Reading a binder against an Actinomycetes N-acetyltransferase, one change at a time

The target is a GNAT superfamily N-acetyltransferase from Actinomycetes. Every structure and every binding outcome below is computed; none has been measured.

Target sequence: MSATILRHADLSTDSDAVTALMSDYLSWAVGRLREEYGVEDSPTDLSAIRESLPSFVPPKGLLIVAERDGEPVGVAALRTLTPEMAEVKRMYVDPRGRGLGLGAALLDRLLTEAHGTLGATTIRLDTCRFMTDAQRLYLSRGFVERGPYEETEIPAHMRQHWRFFERDLHSAPTDARPAIPLSPME
Starting binder, the first running best: MKFFDKLSDDDLDEFFKIFEEFFSGGFTEETFKDFLEYAEEKYKKTGNPKKFKYFLYLLLFVLFNFFVQ

Backbone model:
């Protein structure tokens, strides 16, 4: 079994690797469209990906790197929407890391960190409607579907092609569980 | 101005139906190429190069948002 590690990103050393994980496929796709179809402009500002990394630092957010055999192969991030609410961003596993359960492992780590590091009690996310494997994973981890939320970055007329999810991170442990009688009434 | 504001709801429905057909099984160089060839044959070569261009922009937009699920 390959050695896999999940850790916080250190932007002083990880910036290039994380940026590459998030943008290499898009850079390839943009280049392909330019070379083969003459598409000279892109509606997506790929430089914004690197520029956004500092926003994924506590308390505004956080960024997790997944490594396989010492190589970064996946990323996942949270941003804070309010002090009580976090949103999953930048979830990606490179082909070199697929088939190892890293998507689930990253999500599980974000669930822990949203509460433990950011103090959030609710976590939210969105995904395209047809991404059924991702949706099964979210449902398996206690997410429930909901309507679009105010802070979403999905444009209004595109939202019918997206699904939105949220999960309660803090059902306060019931310290007040009912006392169980030591001698049942007869 | 956002390019997707220039697409009708029918165009968006059409795009996402086609996108699902080509990409529900994964984003690979092969599925990317197959989508582009289909869109070129259906739109660019049939006199609708503007719709072809906007669908390529939508493709990049959706792929970008795929990384921020």
């Amino acid at each position: 079994m390959s050695a896999t590690i999940l850790r916080h990103a250190d932007l002083s050393t990880d910036s290039d690797a994380v940026t590459a994980l998030m943008s290499d496929y898009l850079s390839w796709a943009v280049g392909r469209l330019r070379e083969e179809y003459g598409v000279e402009d892109s509606p997506t500002d790929l430089s914004a990906i690197r520029e956004s990394l500092p926003s994924f630092v506590p308390p505004k957010g956080l960024l997790i790197v997944a490594e396989r055999d010492g190589e970064p192969v996946g990323v996942a991030a949270l941003r804070t929407l309010t002090p009580e609410m976090a949103e999953v961003k930048r979830m990606y596993v490179d082909p070199r890391g697929r088939g190892l359960g890293l998507g689930a492992a990253l999500l599980d780590r974000l669930l822990t960190e949203a509460h433990g590091t950011l103090g959030a009690t609710t976590i939210r996310l969105d995904t395209c409607r047809f991404m059924t494997d991702a949706q099964r994973l979210y449902l398996s981890r206690g997410f429930v579907e909901r309507g679009p939320y105010e802070e979403t970055e999905i444009p209004a007329h595109m939202r019918q092609h997206w699904r939105f999810f949220e999960r309660d991170l803090h059902s306060a442990p019931t310290d007040a569980r009912p006392a169980i009688p030591l001698s049942p009434m007869e | 101005m956002k390019f997707f504001d220039k697409l009708s709801d029918d165009d968006l429905d059409e795009f996402f139906k086609i996108f699902e057909e080509f990409f529900s099984g994964g984003f690979t160089e092969e599925t990317f190429k197959d989508f582009l060839e289909y869109a070129e044959e259906k739109y660019k070569k049939t006199g609708n190069p503007k719709k072809f261009k906007y669908f390529l922009y939508l493709l990049l937009f959706v792929l970008f948002n795929f990384f921020v699920q």

1. Could F64S/F66L give the binder a tighter predicted hold on the target? Both positions are in the binder's helix 4. Phe64 lies against the target's Leu26, Thr44 and Ile49, while Phe66 meets the target's Met131. No, the modelled hold stays similar, and the running best is unchanged. Ser64 keeps only Thr44 by its side chain, though its backbone now hydrogen-bonds to the target's Arg90. Leu66 touches Cys128 as well as Met131. Perhaps these small gains offset the lost aromatic surface.

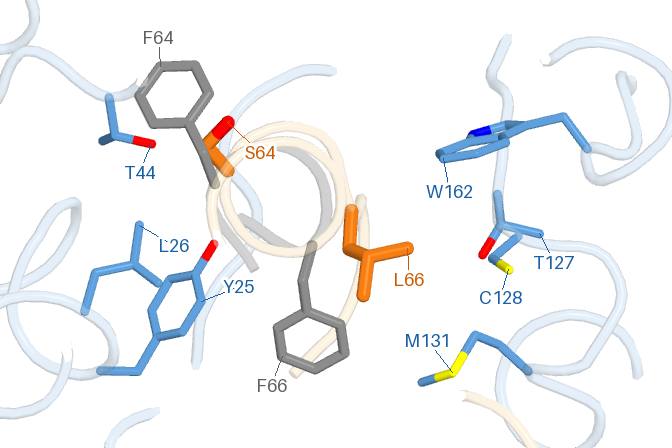
Close-up of F64S/F66L, with the old side chains in gray, the new ones in orange and target residues in blue, including Leu26, Thr44, Cys128 and Met131. In every panel, a dashed line is a polar contact in that particular model; only those that persist from model to model count as bonds in the text.

2. Compare the L12T/L36F variant with the running best: which is predicted to bind the target more tightly? The binder's Leu12, in helix 2, rests on the target's His157 and Met158. Its Leu36, in helix 3, rests on Leu33 and Tyr37. The running best does, so neither change is kept. Thr12 now only comes near Met158 and His161, and Phe36 turns to Trp28, Ala29 and Arg32. Threonine is smaller and more polar than leucine, which may weaken the helix 2 contact, but the pair can't be separated.

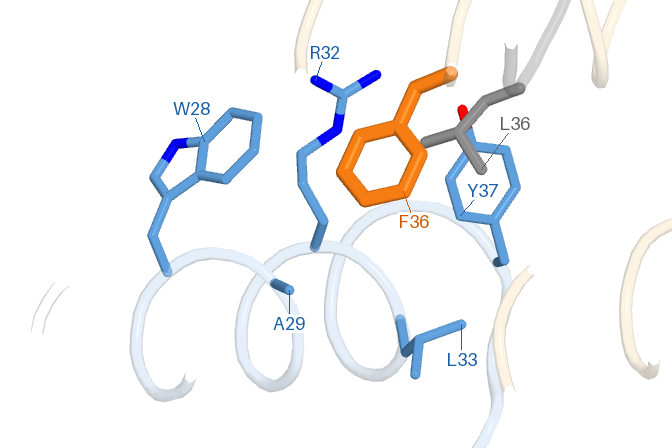
Close-up of L36F, with the target's Trp28, Ala29, Arg32, Leu33 and Tyr37.

3. Tell me plainly whether F16S/F67Y is expected to help or harm the binder's binding. Phe16, in the binder's helix 2, sits among the target's Met158, His161 and Trp162. Phe67, near the end of helix 4, sits among Tyr25, Leu26 and Tyr92. It harms, and by a large margin, so the running best stands. The model gives no trustworthy placement for this variant, so no new contacts can be read. One plausible reason is that a small, polar serine can't replace the broad greasy face of Phe16, though the change at 67 is also in play.

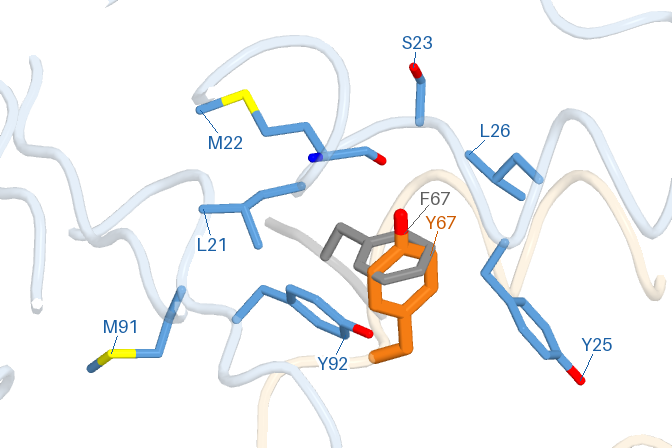
Close-up of F67Y, the variant laid onto the earlier design's pose, with the target's Tyr25, Leu26, Met91 and Tyr92.

4. Could Y57R give the binder a tighter predicted hold on the target? Tyr57, in the binder's helix 4, touches the target's Val39, Asp41 and Pro43 and hydrogen-bonds to Asp41. Yes, a tighter modelled hold, and Arg57 is carried forward in the new running best. It gives up Val39 and Pro43 but forms a salt bridge with Asp41. The binder also shifts in its pose. The likely reason is charge: a positive arginine suits a negative aspartate better than a neutral tyrosine does.

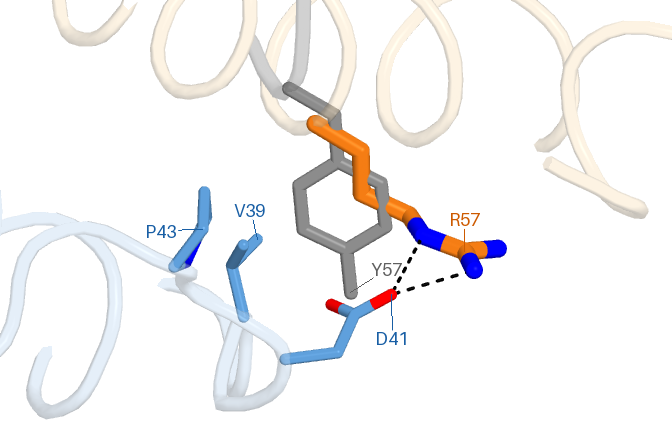
Close-up of Y57R, with the target's Val39, Asp41 and Pro43.

5. Compare the E20V/L36Y variant with the running best: which is predicted to bind the target more tightly? The binder's Glu20, in helix 2, lies against the target's Phe130. Its Leu36, in helix 3, now lies against Arg32 and Leu33. The running best does, by a wide margin, and it stays. Val20 still meets Phe130. Tyr36 gains hydrogen bonds to Arg32 and Tyr37 but leaves Leu33. Perhaps the new polar contacts don't repay the lost greasy one, though the contacts alone hardly explain so large a drop.

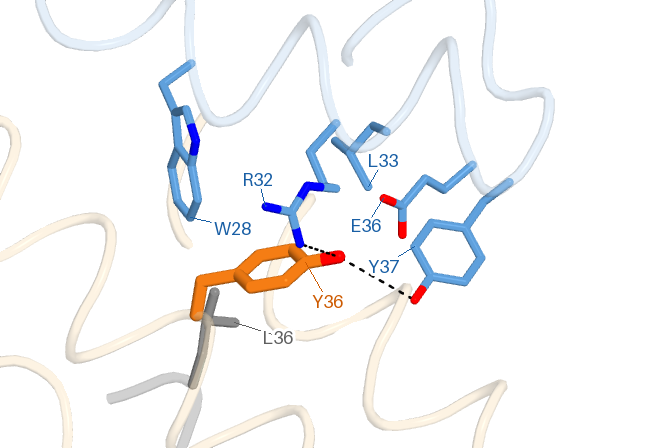
Close-up of L36Y, with the target's Trp28, Arg32, Leu33 and Tyr37.

6. Tell me plainly whether K33F/F67Y is expected to help or harm the binder's binding. Lys33, in the binder's helix 3, only comes near the target's Arg32, and Phe67, in helix 4, rests on Tyr25. Neither, really: the prediction is about level, and the running best is kept. Phe33 now covers Trp28 and Arg32, while Tyr67 swaps Tyr25 for Met131. The gain at one position may balance the move at the other. Notice that Tyr67 appears here without a collapse.

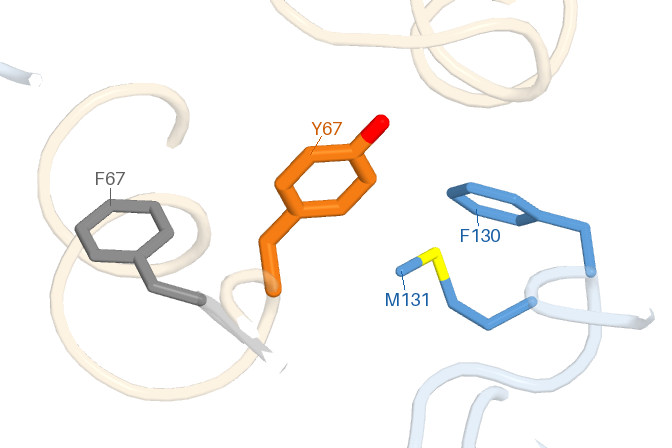
Close-up of F67Y, the old binder laid onto the new pose, with the target's Phe130 and Met131.

7. Could L12V/F27Q give the binder a tighter predicted hold on the target? The binder's Leu12, in helix 2, touches the target's His157. Its Phe27, in the loop before helix 3, sits against Leu26 and Trp28. No, a much looser modelled hold, and the running best stays. Val12 still reaches His157, but Gln27 has only a faint approach to Tyr25. Glutamine is polar and lacks an aromatic ring, so it probably suits this greasy spot poorly. Valine's share of the loss remains unknown.

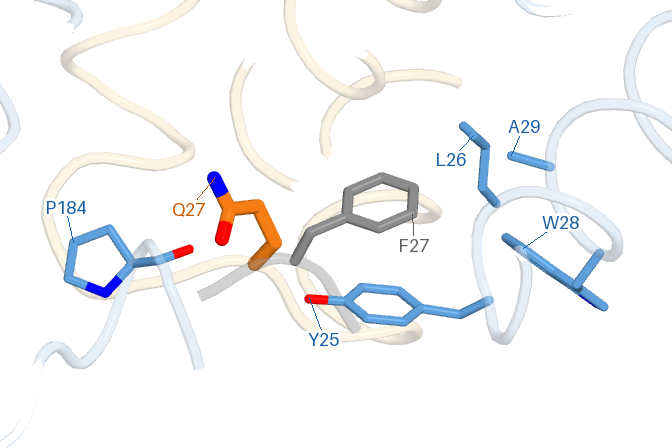
Close-up of F27Q, with the target's Tyr25, Leu26, Trp28 and Ala29.

8. Compare the E20F/F61M variant with the running best: which is predicted to bind the target more tightly? The binder's Glu20, in helix 2, meets the target's Phe130, and its Phe61, in helix 4, meets Pro155 and Met158. The running best does, and by a large margin, so it is retained. Phe20 still touches Phe130, but Met61 leaves both its partners for Pro43, and the whole pose shifts. Losing the aromatic ring at 61 may matter, yet the two changes came together.

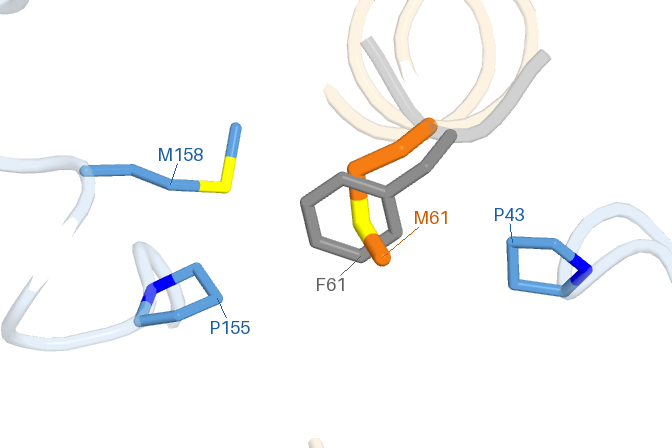
Close-up of F61M, with the target's Pro43, Pro155 and Met158.

9. Tell me plainly whether E29D is expected to help or harm the binder's binding. Glu29, at the start of the binder's helix 3, rests against the target's Trp28. It harms, and the running best is unchanged. Asp29 merely comes close to Tyr25 and Trp28, and the binder's Phe27 also loses Trp28. The charge is the same and only the length differs, so the shorter side chain probably falls short of the contact.

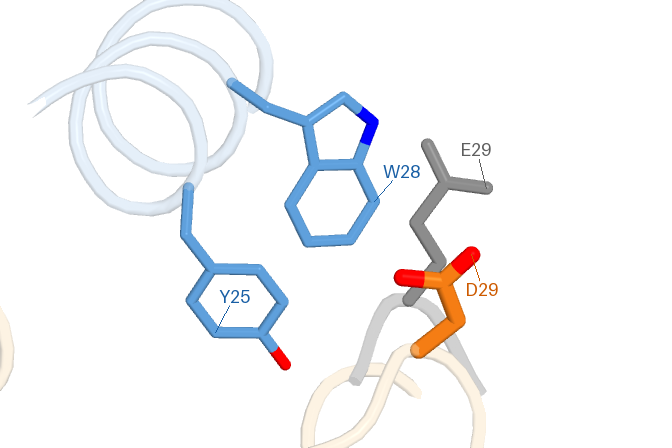
Close-up of E29D, with the target's Tyr25 and Trp28.

10. Could F27R give the binder a tighter predicted hold on the target? The binder's Phe27, in the loop, still lies against the target's Leu26 and Trp28. No, a looser modelled hold, so phenylalanine stays in the running best. Arg27 finds no lasting partner on the target, and the pose shifts. A charged side chain is likely a poor stand-in for an aromatic one beside such greasy neighbors. This time position 27 changes alone.

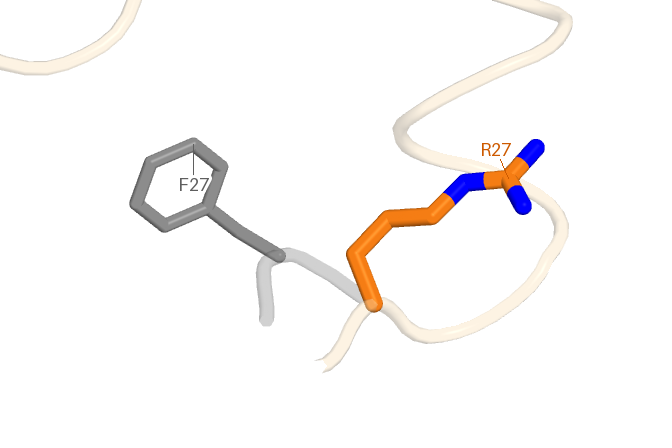
Close-up of F27R, the old binder laid onto the new pose, with no target residue close enough to be drawn.

11. Compare the F4W/F19I variant with the running best: which is predicted to bind the target more tightly? The binder's Phe4, in helix 1, touches the target's His157 and Met158, and its Phe19, in helix 2, touches Phe130. Neither; they look equivalent in the model, and the running best stays. Trp4 adds Pro155 and a backbone hydrogen bond to His157, while Ile19 keeps Phe130. Both replacements are still greasy, which may be why so little changes.

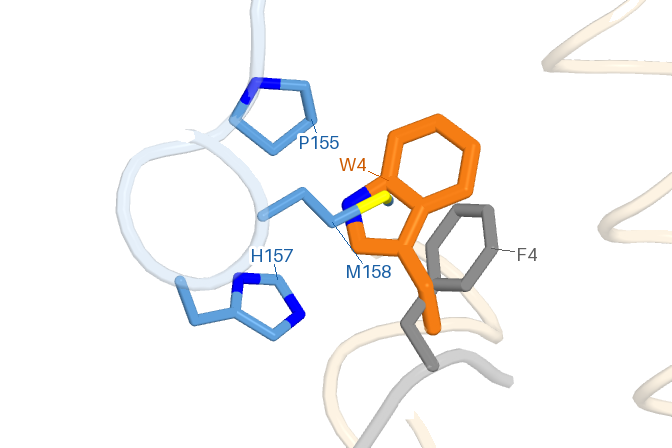
Close-up of F4W, with the target's Pro155, His157 and Met158.

12. Tell me plainly whether F66I/V68N is expected to help or harm the binder's binding. Both are in the binder's helix 4. Phe66 rests on the target's Ile154 and Trp162, while Val68 only hovers near Met91, Met131 and Tyr138. Neither, really: the prediction is about even, and the running best is kept. Ile66 moves to Cys128, Phe130 and Met131. Asn68 uses its side chain to hydrogen-bond to the backbone of Met22, and its own backbone bonds to Arg90. The contacts don't show why these additions bring no predicted gain.

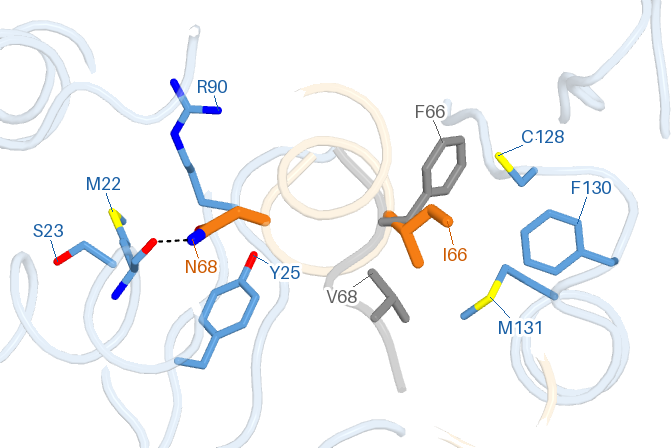
Close-up of F66I/V68N, the old binder laid onto the new pose, with target residues including Met22, Arg90, Cys128, Phe130 and Met131.

13. Could S24D give the binder a tighter predicted hold on the target? Ser24, at the end of the binder's helix 2, sits against the target's Phe130. No, a looser modelled hold, and serine remains in the running best. Asp24 only skims Phe130, although the binder's Phe66 now reaches both Phe130 and Met131. A negative charge probably gains little beside a greasy aromatic ring.

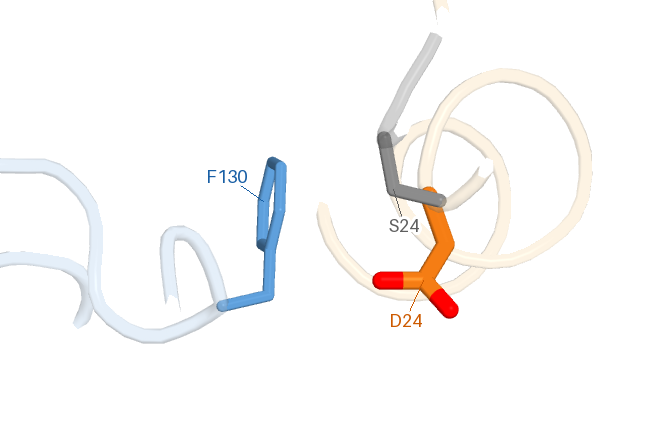
Close-up of S24D, with the target's Phe130.

14. Compare the F61L variant with the running best: which is predicted to bind the target more tightly? The binder's Phe61, in helix 4, lies against the target's Pro155 and Met158. The running best does, so phenylalanine stays. Leu61 touches Pro43 instead, giving up both earlier partners. Leucine is greasy too, but smaller and without a ring, so it probably covers this patch less well. Here position 61 is tested alone.

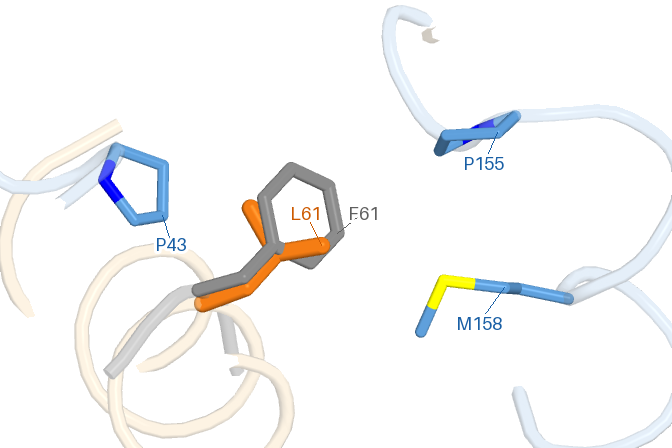
Close-up of F61L, with the target's Pro43, Pro155 and Met158.

15. Tell me plainly whether K33D/K53R is expected to help or harm the binder's binding. Lys33, in the binder's helix 3, only comes near the target's Arg32, and Lys53, in helix 4, rests on Val39. It helps, and both changes enter the new running best beside Arg57. Asp33 forms a salt bridge with Arg32, and the side chain of Arg53 hydrogen-bonds to the backbone of Gly38. Replacing a positive charge with a negative one beside Arg32 is a likely contributor, but the pair shares the credit.

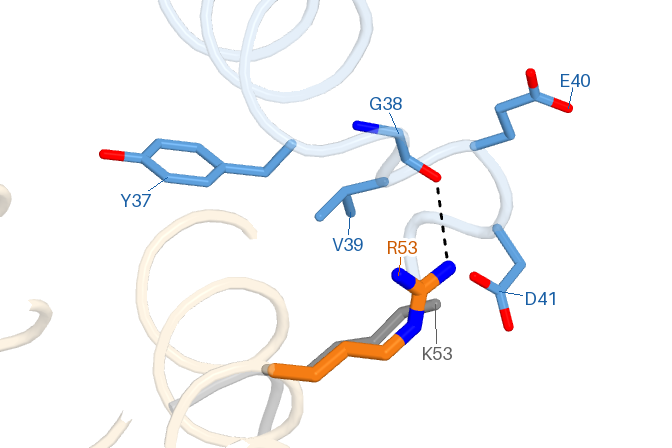
Close-up of K53R, with the target's Tyr37, Gly38, Val39 and Asp41.

16. Could F64Y/F66I give the binder a tighter predicted hold on the target? In the binder's helix 4, Phe64 touches the target's Leu26, Thr44 and Ile49, and Phe66 touches Cys128 and Met131. Yes, a tighter modelled hold, and both changes join the running best. Tyr64 keeps Leu26 and Thr44 but leaves Ile49. Ile66 keeps Met131 and trades Cys128 for Trp162. Nearby, the binder's Phe27 gains Met131 and its Asn65 gains Met158. Those extra contacts may help, but nothing here shows which change matters more.

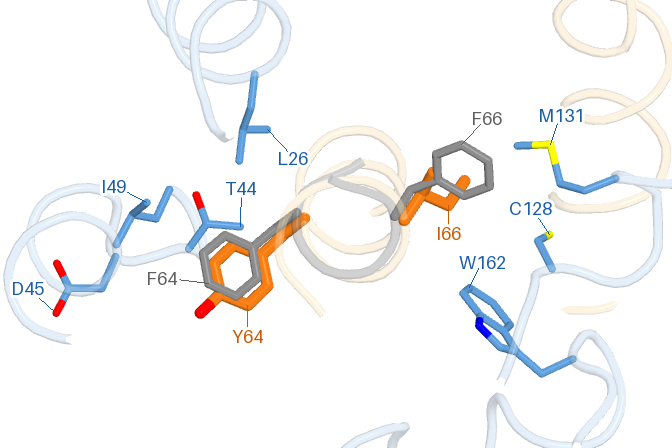
Close-up of F64Y/F66I, with target residues including Leu26, Thr44, Ile49, Cys128, Met131 and Trp162.

17. Compare the N65L variant with the running best: which is predicted to bind the target more tightly? The binder's Asn65, in helix 4, sits against the target's Met158 and Trp162. Neither; the model rates them equivalent, and asparagine stays. Leu65 keeps Trp162 and swaps Met158 for Ile154 and Pro155, while the binder's Ile66 loses Trp162. The greasy contact gained at one position is probably offset by that lost beside it.

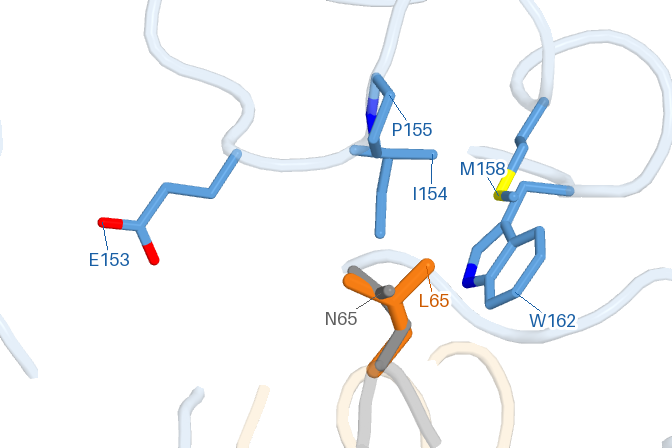
Close-up of N65L, with the target's Ile154, Pro155, Met158 and Trp162.

18. Tell me plainly whether F16M/L63I is expected to help or harm the binder's binding. The binder's Phe16, in helix 2, meets the target's His161 and Trp162, and its Leu63, in helix 4, meets Tyr25. Neither, really: the predicted binding is about the same, and the running best is unchanged. Met16 keeps only His161, while Ile63 adds Leu26 to Tyr25. The binder's Leu12 also picks up Met158 and His161. All the side chains involved stay greasy, which may explain the small effect.

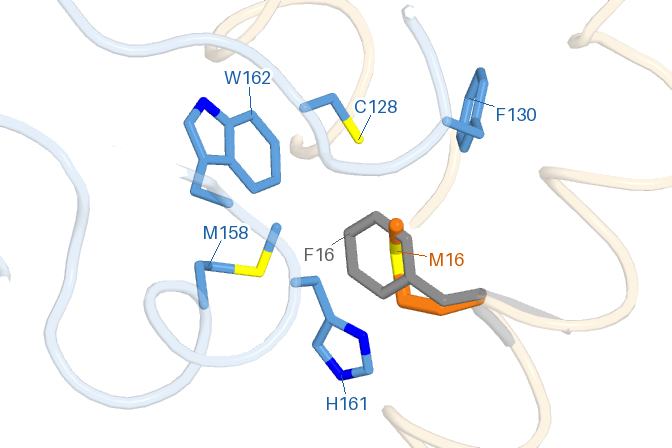
Close-up of F16M, with the target's Phe130, Met158, His161 and Trp162.

The overall best is the design reached with F64Y/F66I, which also carries Y57R and K33D/K53R. It is predicted to bind far more tightly than the starting binder.

Best design: MKFFDKLSDDDLDEFFKIFEEFFSGGFTEETFDDFLEYAEEKYKKTGNPKKFRYFLRLLLFVLYNIFVQ

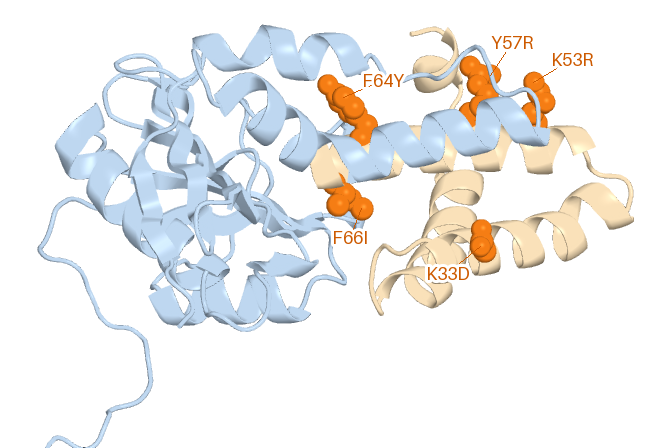
The whole final complex, with the target in pale blue, the binder in pale orange and the side chains that differ from the start as orange spheres.

What does this target want from a binder? The predictions favor a broad greasy face edged with well-placed charges. On the binder, Phe27 and Phe61 are the clearest aromatic anchors: arginine at 27 and leucine at 61 each weaken the modelled binding when tested alone. Position 16 seems to want a large greasy side chain, since methionine is tolerated in a pair, while serine appears in a pair that fails badly. Leucine is the safer choice at 12 and 36, although every alternative there was tested alongside another change.

At the edge, arginine at 57 is favored opposite the target's Asp41, the clearest single gain. Aspartate at 33, facing the target's Arg32, and arginine at 53, near Gly38, are favored as a pair. Glutamate at 29 needs its full length, and serine at 24 is preferred to aspartate beside Phe130.

Positions 64 and 66 are more forgiving: tyrosine with isoleucine is the favored pair, but serine with leucine holds level in the starting binder. Asparagine or leucine serves about equally at 65. The things to avoid, on these predictions, are polar or charged replacements at the greasy anchors, shortened side chains where reach matters, and the assumption that a new hydrogen bond always pays for the contact it displaces.